# Side-chain substitutions in a minibinder against a bacterial four-helix bundle protein

The target is a four-helix bundle protein from bacteria.

Target sequence: MTPSDTPSTIQAFTDLNVWKEGHKLVITVYRVTKSFPRTEVYSMVDQMRRSAASVTANIAEGFGRHTYKEKLQFYYLAQGSLVELKNFVLIARDVGYLAEVEFDQLQEQANLTHKLLQRFLQKTRSFLNPES

Starting minibinder sequence: SLELTENQRFYLMARIVLDLQEAADEGATEDEILEMLEEYRAKNPKLSDDFFASVRNDPDYKKLLEEARRNQ

All structures and outcomes described here are computed predictions, plausible but not verified by measurement.

## The binder's first helix and the contact at Asp58

The L18M + D58T mutant is predicted to bind much more weakly than the starting design, which remains the working design. Binder Leu18, in helix 1, lies against target Arg119 and Phe120, while Asp58, in a loop, forms a salt bridge with target Lys123. Methionine is more flexible than leucine, and threonine lacks the charge for that bridge. The mutant cannot be placed reliably on the target, and the loss cannot be assigned to either substitution alone.

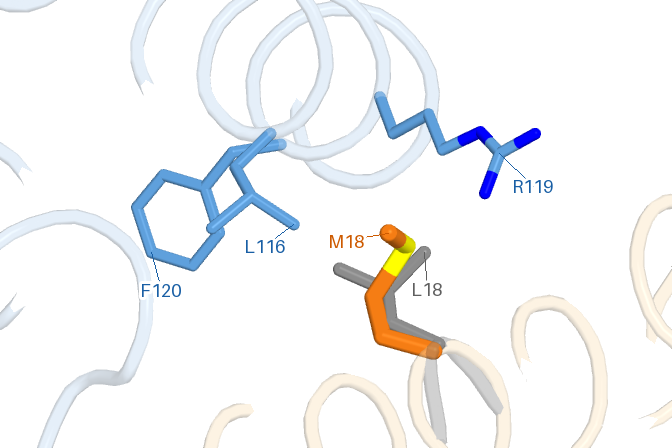
L18M, overlaid on the earlier design's pose, with the old side chain in gray, the new one in orange and target Leu116, Arg119 and Phe120 in blue. Only one of the repeated predictions is pictured each time, with dashes for its possible hydrogen bonds; the text follows the consensus of the predictions, so the two can differ.

D19T in the binder is expected to lower affinity for the target, and it is set aside. Asp19, in helix 1, only grazes target Asn17, yet replacing it with a neutral, branched threonine leaves the binder's position uncertain. So faint a contact does not explain the result.

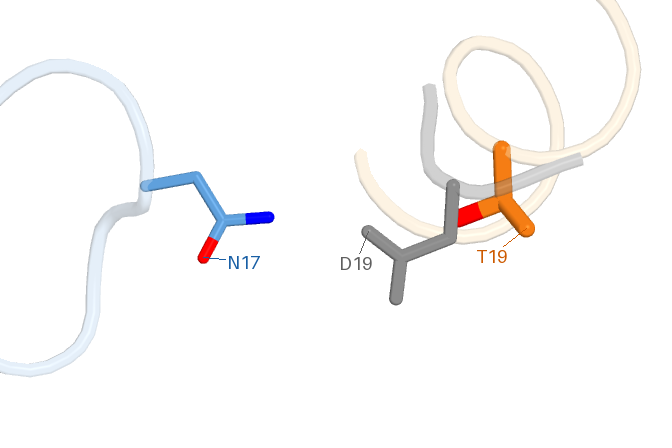
D19T beside target Asn17.

Carrying F10L + P59H, the binder is predicted to attach far less firmly, and neither substitution is kept. Phe10 of helix 1 sits among target Tyr68, Lys123, Thr124 and Phe127, and Pro59 of helix 4 rests against target Glu131. No dependable arrangement of the complex emerges. Leucine offers less surface than an aromatic ring, and histidine lacks proline's backbone constraint, so either change could be responsible.

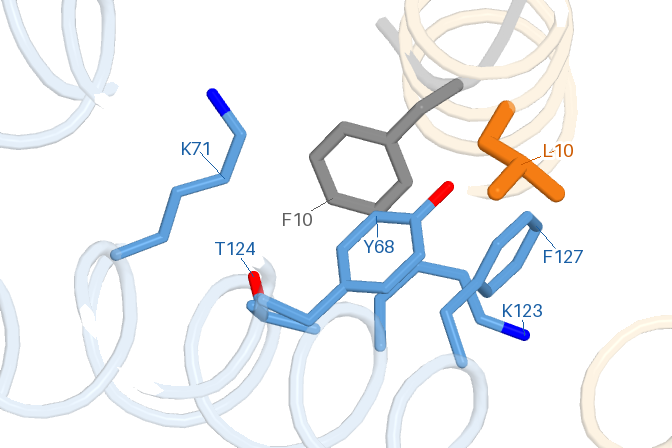
F10L, overlaid on the earlier design's pose, with target Tyr68, Lys71, Lys123, Thr124 and Phe127.

Under N7G, the modelled affinity moves sharply downward, so Asn7 stays. This helix 1 residue hydrogen-bonds to target Lys71, whereas the glycine mutant has no well-defined bound position. Glycine removes the bonding side chain and also tends to destabilize helices, and both effects may contribute.

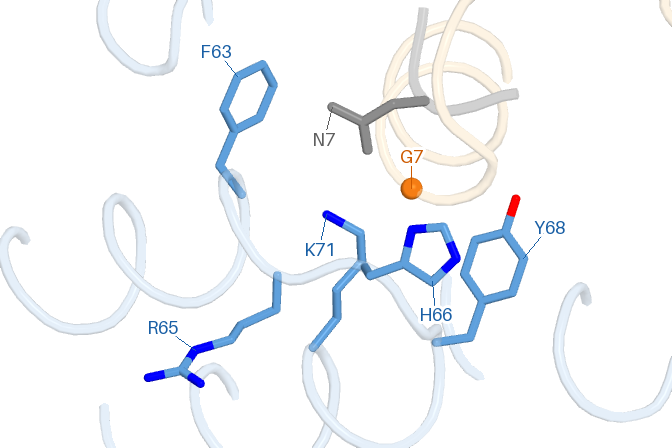
N7G with target Phe63, Arg65, His66, Tyr68 and Lys71.

For F10M, the computed verdict is a large loss, and the working design is unchanged. Here the binder gives up only the ring that meets target Tyr68, Lys123, Thr124 and Phe127, and that suffices to make its placement unreliable. Methionine is hydrophobic and similar in size, which suggests that the site depends on the flat, rigid shape of phenylalanine.

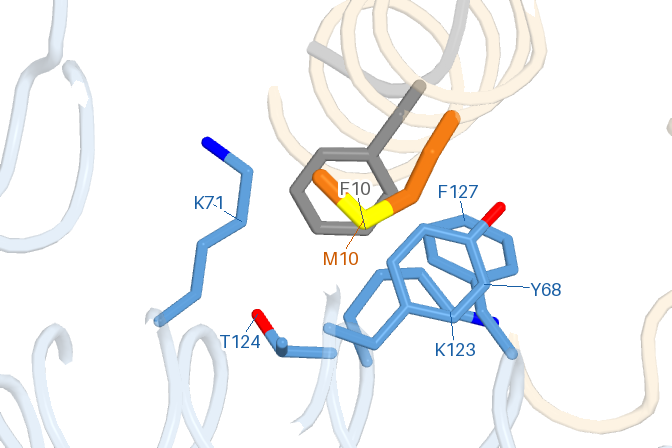
F10M with target Tyr68, Lys71, Lys123, Thr124 and Phe127.

The verdict on L18I is greatly improved predicted binding, and this mutant becomes the working design. Isoleucine retains leucine's contacts with target Arg119 and Phe120, while binder Ala14, one helical turn away, gains a contact with target Lys123. Because the two side chains are isomers, the benefit probably comes from shape: branching nearer the backbone may seat helix 1 more snugly.

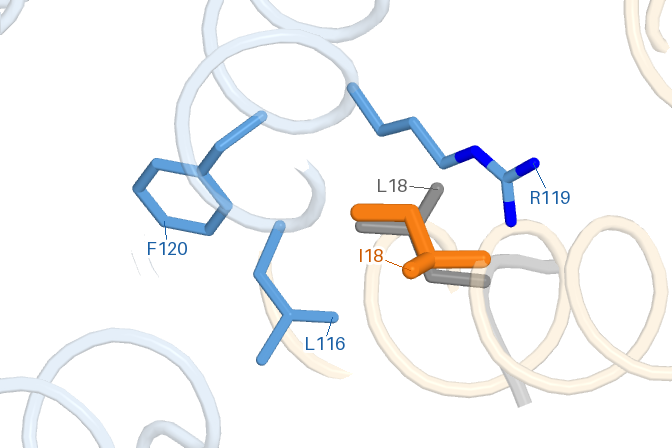
L18I with target Leu116, Arg119 and Phe120.

## The second helix, the loops and the flanks of helix 1

The Y40R mutant is predicted to bind on par with the working design, and it is not adopted. Binder Tyr40, in helix 2, covers target Pro3 and Thr6, whereas arginine finds no lasting partner. This contact with the target's N terminus appears dispensable at this stage.

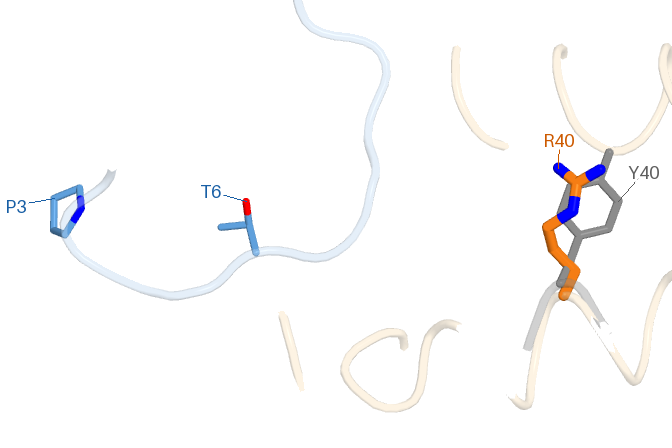
Y40R with target Pro3 and Thr6.

D25L + L47H in the binder is expected to lower affinity substantially, and both are discarded. In helix 1, Asp25 forms a salt bridge with target Arg119, which leucine merely brushes. In a loop, histidine turns the faint contact of Leu47 with target Ser8 into a hydrogen bond to that residue's backbone, and binder Asn7 gains a bond to the backbone of target Phe63. However, binder Ala14, Gln21 and Tyr40 lose touch with target Lys123, Arg119 and Pro3, respectively. The missing salt bridge is a plausible cause, although the pairing prevents a firm assignment.

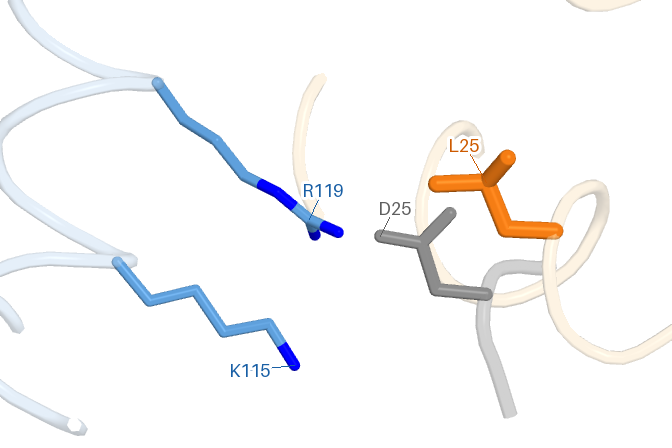
D25L with target Lys115 and Arg119.

Carrying V17I, the binder is predicted to attach about as firmly as before, and Val17 is retained. Both side chains lie against target Lys123 from helix 1, though the mutant loses the contact between binder Gln21 and target Arg119. The position seems to accept an extra carbon without profiting from it.

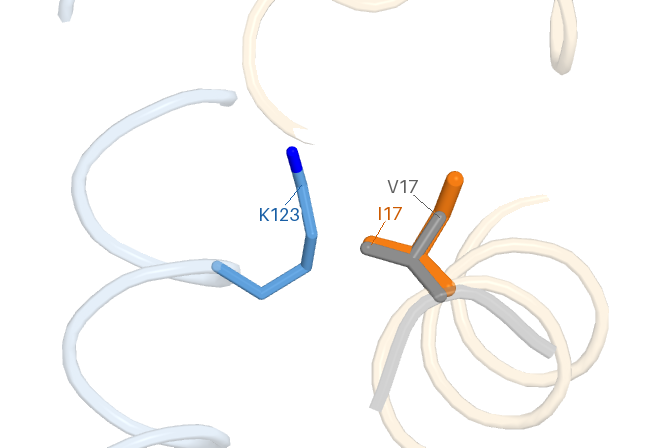
V17I beside target Lys123.

Under F10L + R15M, the computed affinity falls steeply, and the pair is dropped. Binder Arg15, in helix 1, touches and hydrogen-bonds to target Thr6 and Asn17, and methionine cannot reproduce those bonds. Leucine again removes the ring that meets target Tyr68 and Phe127, and the mutant has no trustworthy bound position. Given F10M, the change at position 10 could suffice, so little can be concluded about Met15.

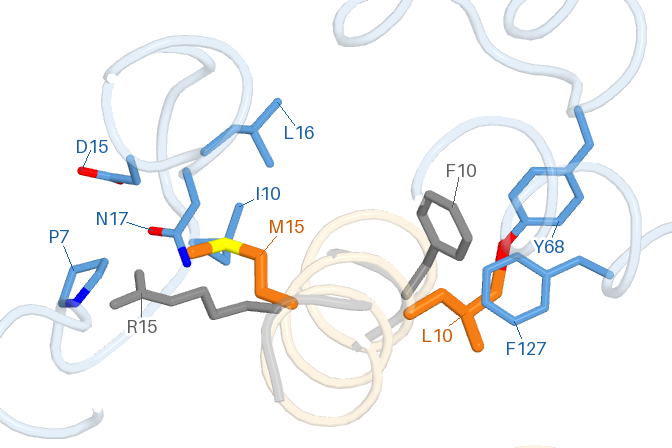
R15M + F10L with target Pro7, Ile10, Asp15, Leu16, Asn17, Tyr68 and Phe127.

For D58S, the predicted verdict is a large loss, so Asp58 stays. Serine is polar but short and uncharged, and without the salt bridge to target Lys123 the binder cannot be positioned with confidence. This single substitution suggests that the loop needs its carboxylate, which may also account for the earlier result with L18M + D58T.

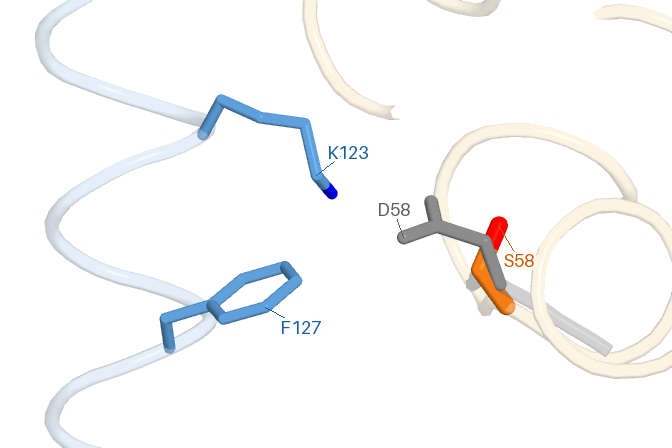
D58S, overlaid on the earlier design's pose, with target Lys123 and Phe127.

## The surface facing target Asn17, Arg119 and Phe120

The verdict on R15E + E26R is improved predicted binding, and both enter the working design. Where binder Arg15 bonded to target Thr6 and Asn17, glutamate lies against Ile10, Leu16 and Asn17 and hydrogen-bonds to both the side chain and backbone of Asn17. Binder Asp19 also gains bonds to target Thr6 and Asn17. Farther along helix 1, Glu26 had no steady partner, and Arg26 just reaches target Met1. A carboxylate is well suited to accepting bonds from the amide groups of Asn17, but neither substitution is tested alone, so the gain belongs to the pair.

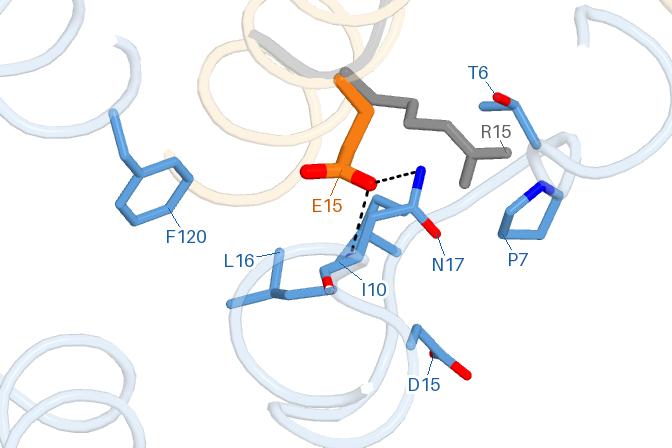
R15E with target Thr6, Pro7, Ile10, Asp15, Leu16, Asn17 and Phe120.

The A14I mutant is expected to bind much more weakly than the working design, and it is not carried forward. Binder Ala14 touches target Lys123, and isoleucine reaches Phe120 as well. Yet binder Phe10 exchanges its contact with target Lys123 for one with Lys71, Asp19 loses its bond to target Asn17, and Lys43 leaves target Ser4. The bulkier side chain probably wedges helix 1 out of its preferred position.

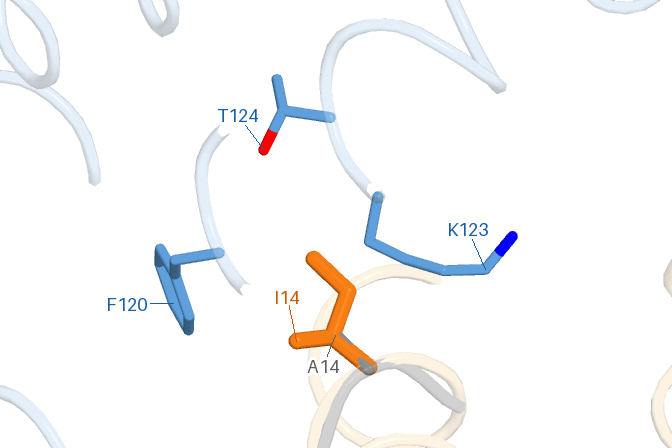
A14I with target Phe120, Lys123 and Thr124.

Y11L in the binder is expected to lower affinity markedly, so Tyr11 is kept. From helix 1, this tyrosine nestles among target Ile10, Leu16, Phe63, Lys71 and Phe120 and hydrogen-bonds to Lys71 and Tyr75. Leucine preserves only the contacts with Ile10, Phe63 and Phe120. The bonds from binder Glu6 to target Tyr68 and from binder Asn7 to target Lys71 also disappear. Tyrosine therefore seems both to fill the pocket and to hold the neighboring polar contacts in register.

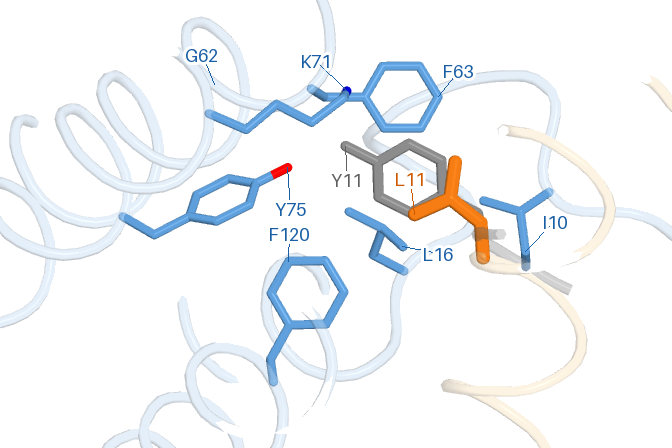
Y11L with target Ile10, Leu16, Gly62, Phe63, Lys71, Tyr75 and Phe120.

Carrying Q21D, the binder is predicted to attach less firmly, and Gln21 remains. Glutamine lies along target Arg119 from helix 1, whereas aspartate forms a salt bridge with it. Meanwhile, binder Asp19 and Lys43 lose their contacts with target Asn17 and Ser4, respectively. The new charge pair may fail to repay the loss of the longer side chain, particularly with binder Asp25 already nearby.

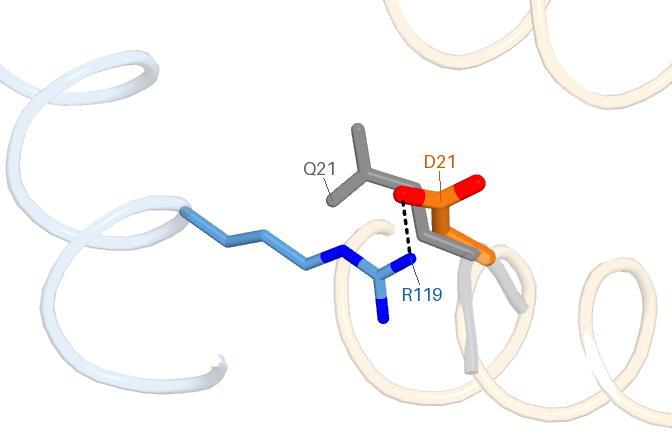
Q21D beside target Arg119.

## The target's N terminus, aromatic pocket and basic edge

Under E39L, the modelled affinity scarcely moves, and the working design stands. Glu39, in binder helix 2, rests against target Pro3, which leucine hardly reaches. Binder Asp19 also loses its hydrogen bonds to target Thr6 and Asn17. The neutral outcome suggests that neither those bonds nor the Glu39 contact contributes much.

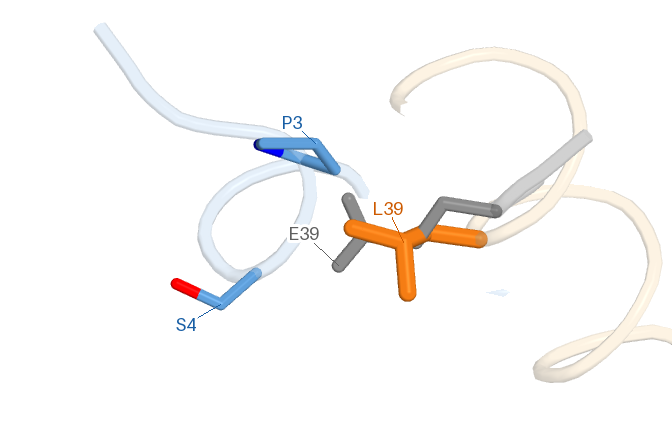
E39L with target Pro3 and Ser4.

For Y11E, the computed verdict is a large loss, and tyrosine is again retained. Glutamate could in principle pair with target Lys71, but it would bring a charge among Ile10, Leu16, Phe63 and Phe120 while removing the ring. No reliable complex is obtained. Together with Y11L, this suggests that neither a polar tip nor a hydrophobic body is sufficient alone.

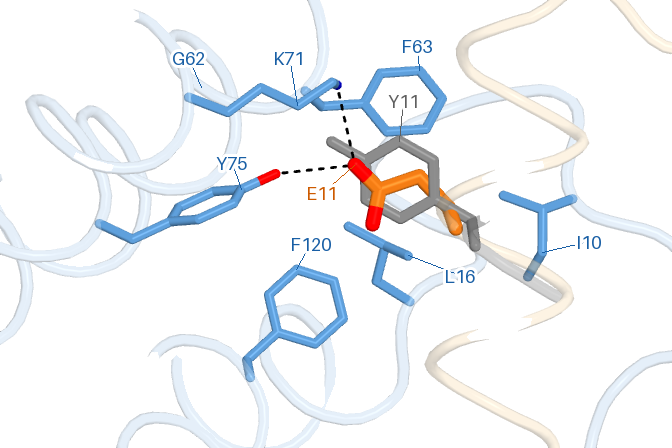
Y11E with target Ile10, Leu16, Gly62, Phe63, Lys71, Tyr75 and Phe120.

The verdict on D25W is greatly reduced predicted binding, and it is not kept. In the current working design, binder Asp25 forms its salt bridge with target Lys115. Tryptophan gives this up to lie against target Arg119, which loses its contact with binder Gln21. As D25L + L47H also suggested, this basic edge seems to prefer an acidic partner to a hydrophobic one.

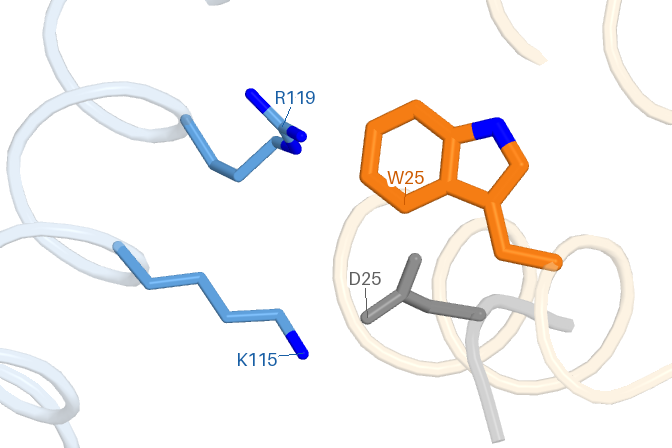
D25W with target Lys115 and Arg119.

The D19T mutant is predicted to bind more strongly than the present working design, and it is adopted. Binder Asp19 hydrogen-bonds to target Thr6 and Asn17, whereas threonine settles against Thr2 and Pro3. Binder Leu2, Gln8 and Leu12 also gain contacts with target Ser8, Thr9 and Ile10, respectively. The same substitution was unfavorable before L18I, R15E and E26R were present. With Glu15 now engaging target Asn17, position 19 may be free to meet the N terminus, and removing its charge may relieve repulsion from Glu15 one turn away.

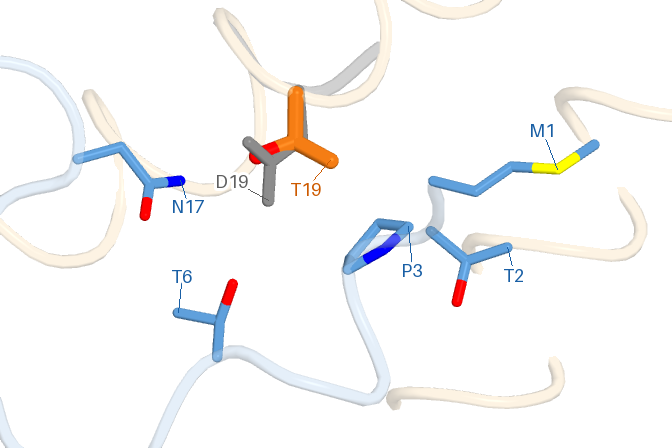
D19T with target Met1, Thr2, Pro3, Thr6 and Asn17.

## The assembled interface

The best design overall carries R15E + L18I + D19T + E26R. It is predicted to bind far better than the starting design, and its interface is modelled with confidence.

Final sequence: SLELTENQRFYLMAEIVITLQEAADRGATEDEILEMLEEYRAKNPKLSDDFFASVRNDPDYKKLLEEARRNQ

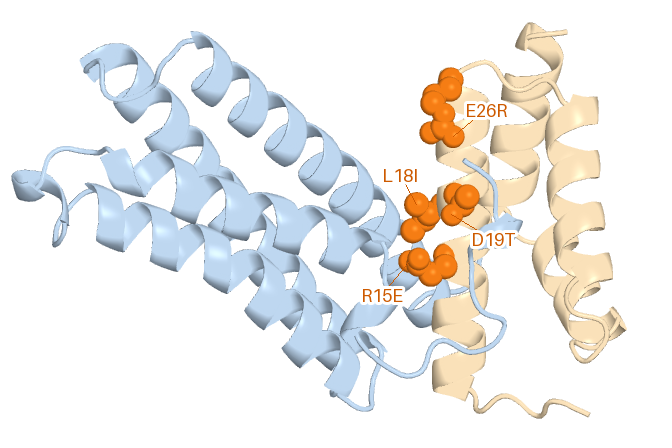
The whole final complex, with the target in pale blue, the binder in pale orange and the side chains that differ from the start as orange spheres.

The predictions favor a binder that engages this target mainly through helix 1. Its core needs phenylalanine at position 10, against target Tyr68 and Phe127, and tyrosine at position 11, whose ring fills the pocket by target Phe63 and Phe120 while its hydroxyl reaches Lys71 and Tyr75. Binder Asn7 supports these with a bond to target Lys71. Along the target's C-terminal helix, the preferred residues are a small alanine at binder position 14, isoleucine at 18 and glutamine at 21, with either valine or isoleucine at 17.

Around this core, the predictions favor binder Asp58 opposite target Lys123 and binder Asp25 opposite Lys115 or Arg119. Toward the target's N terminus, they favor Glu15 together with Arg26, and Thr19 in the design that already has these and Ile18. Binder positions 39 and 40 tolerate the substitutions tried. The changes to avoid are removing the aromatic ring at 10 or 11, introducing glycine at 7, adding bulk at 14, shortening Gln21 to aspartate, and replacing the acids at 25 or 58 with uncharged side chains.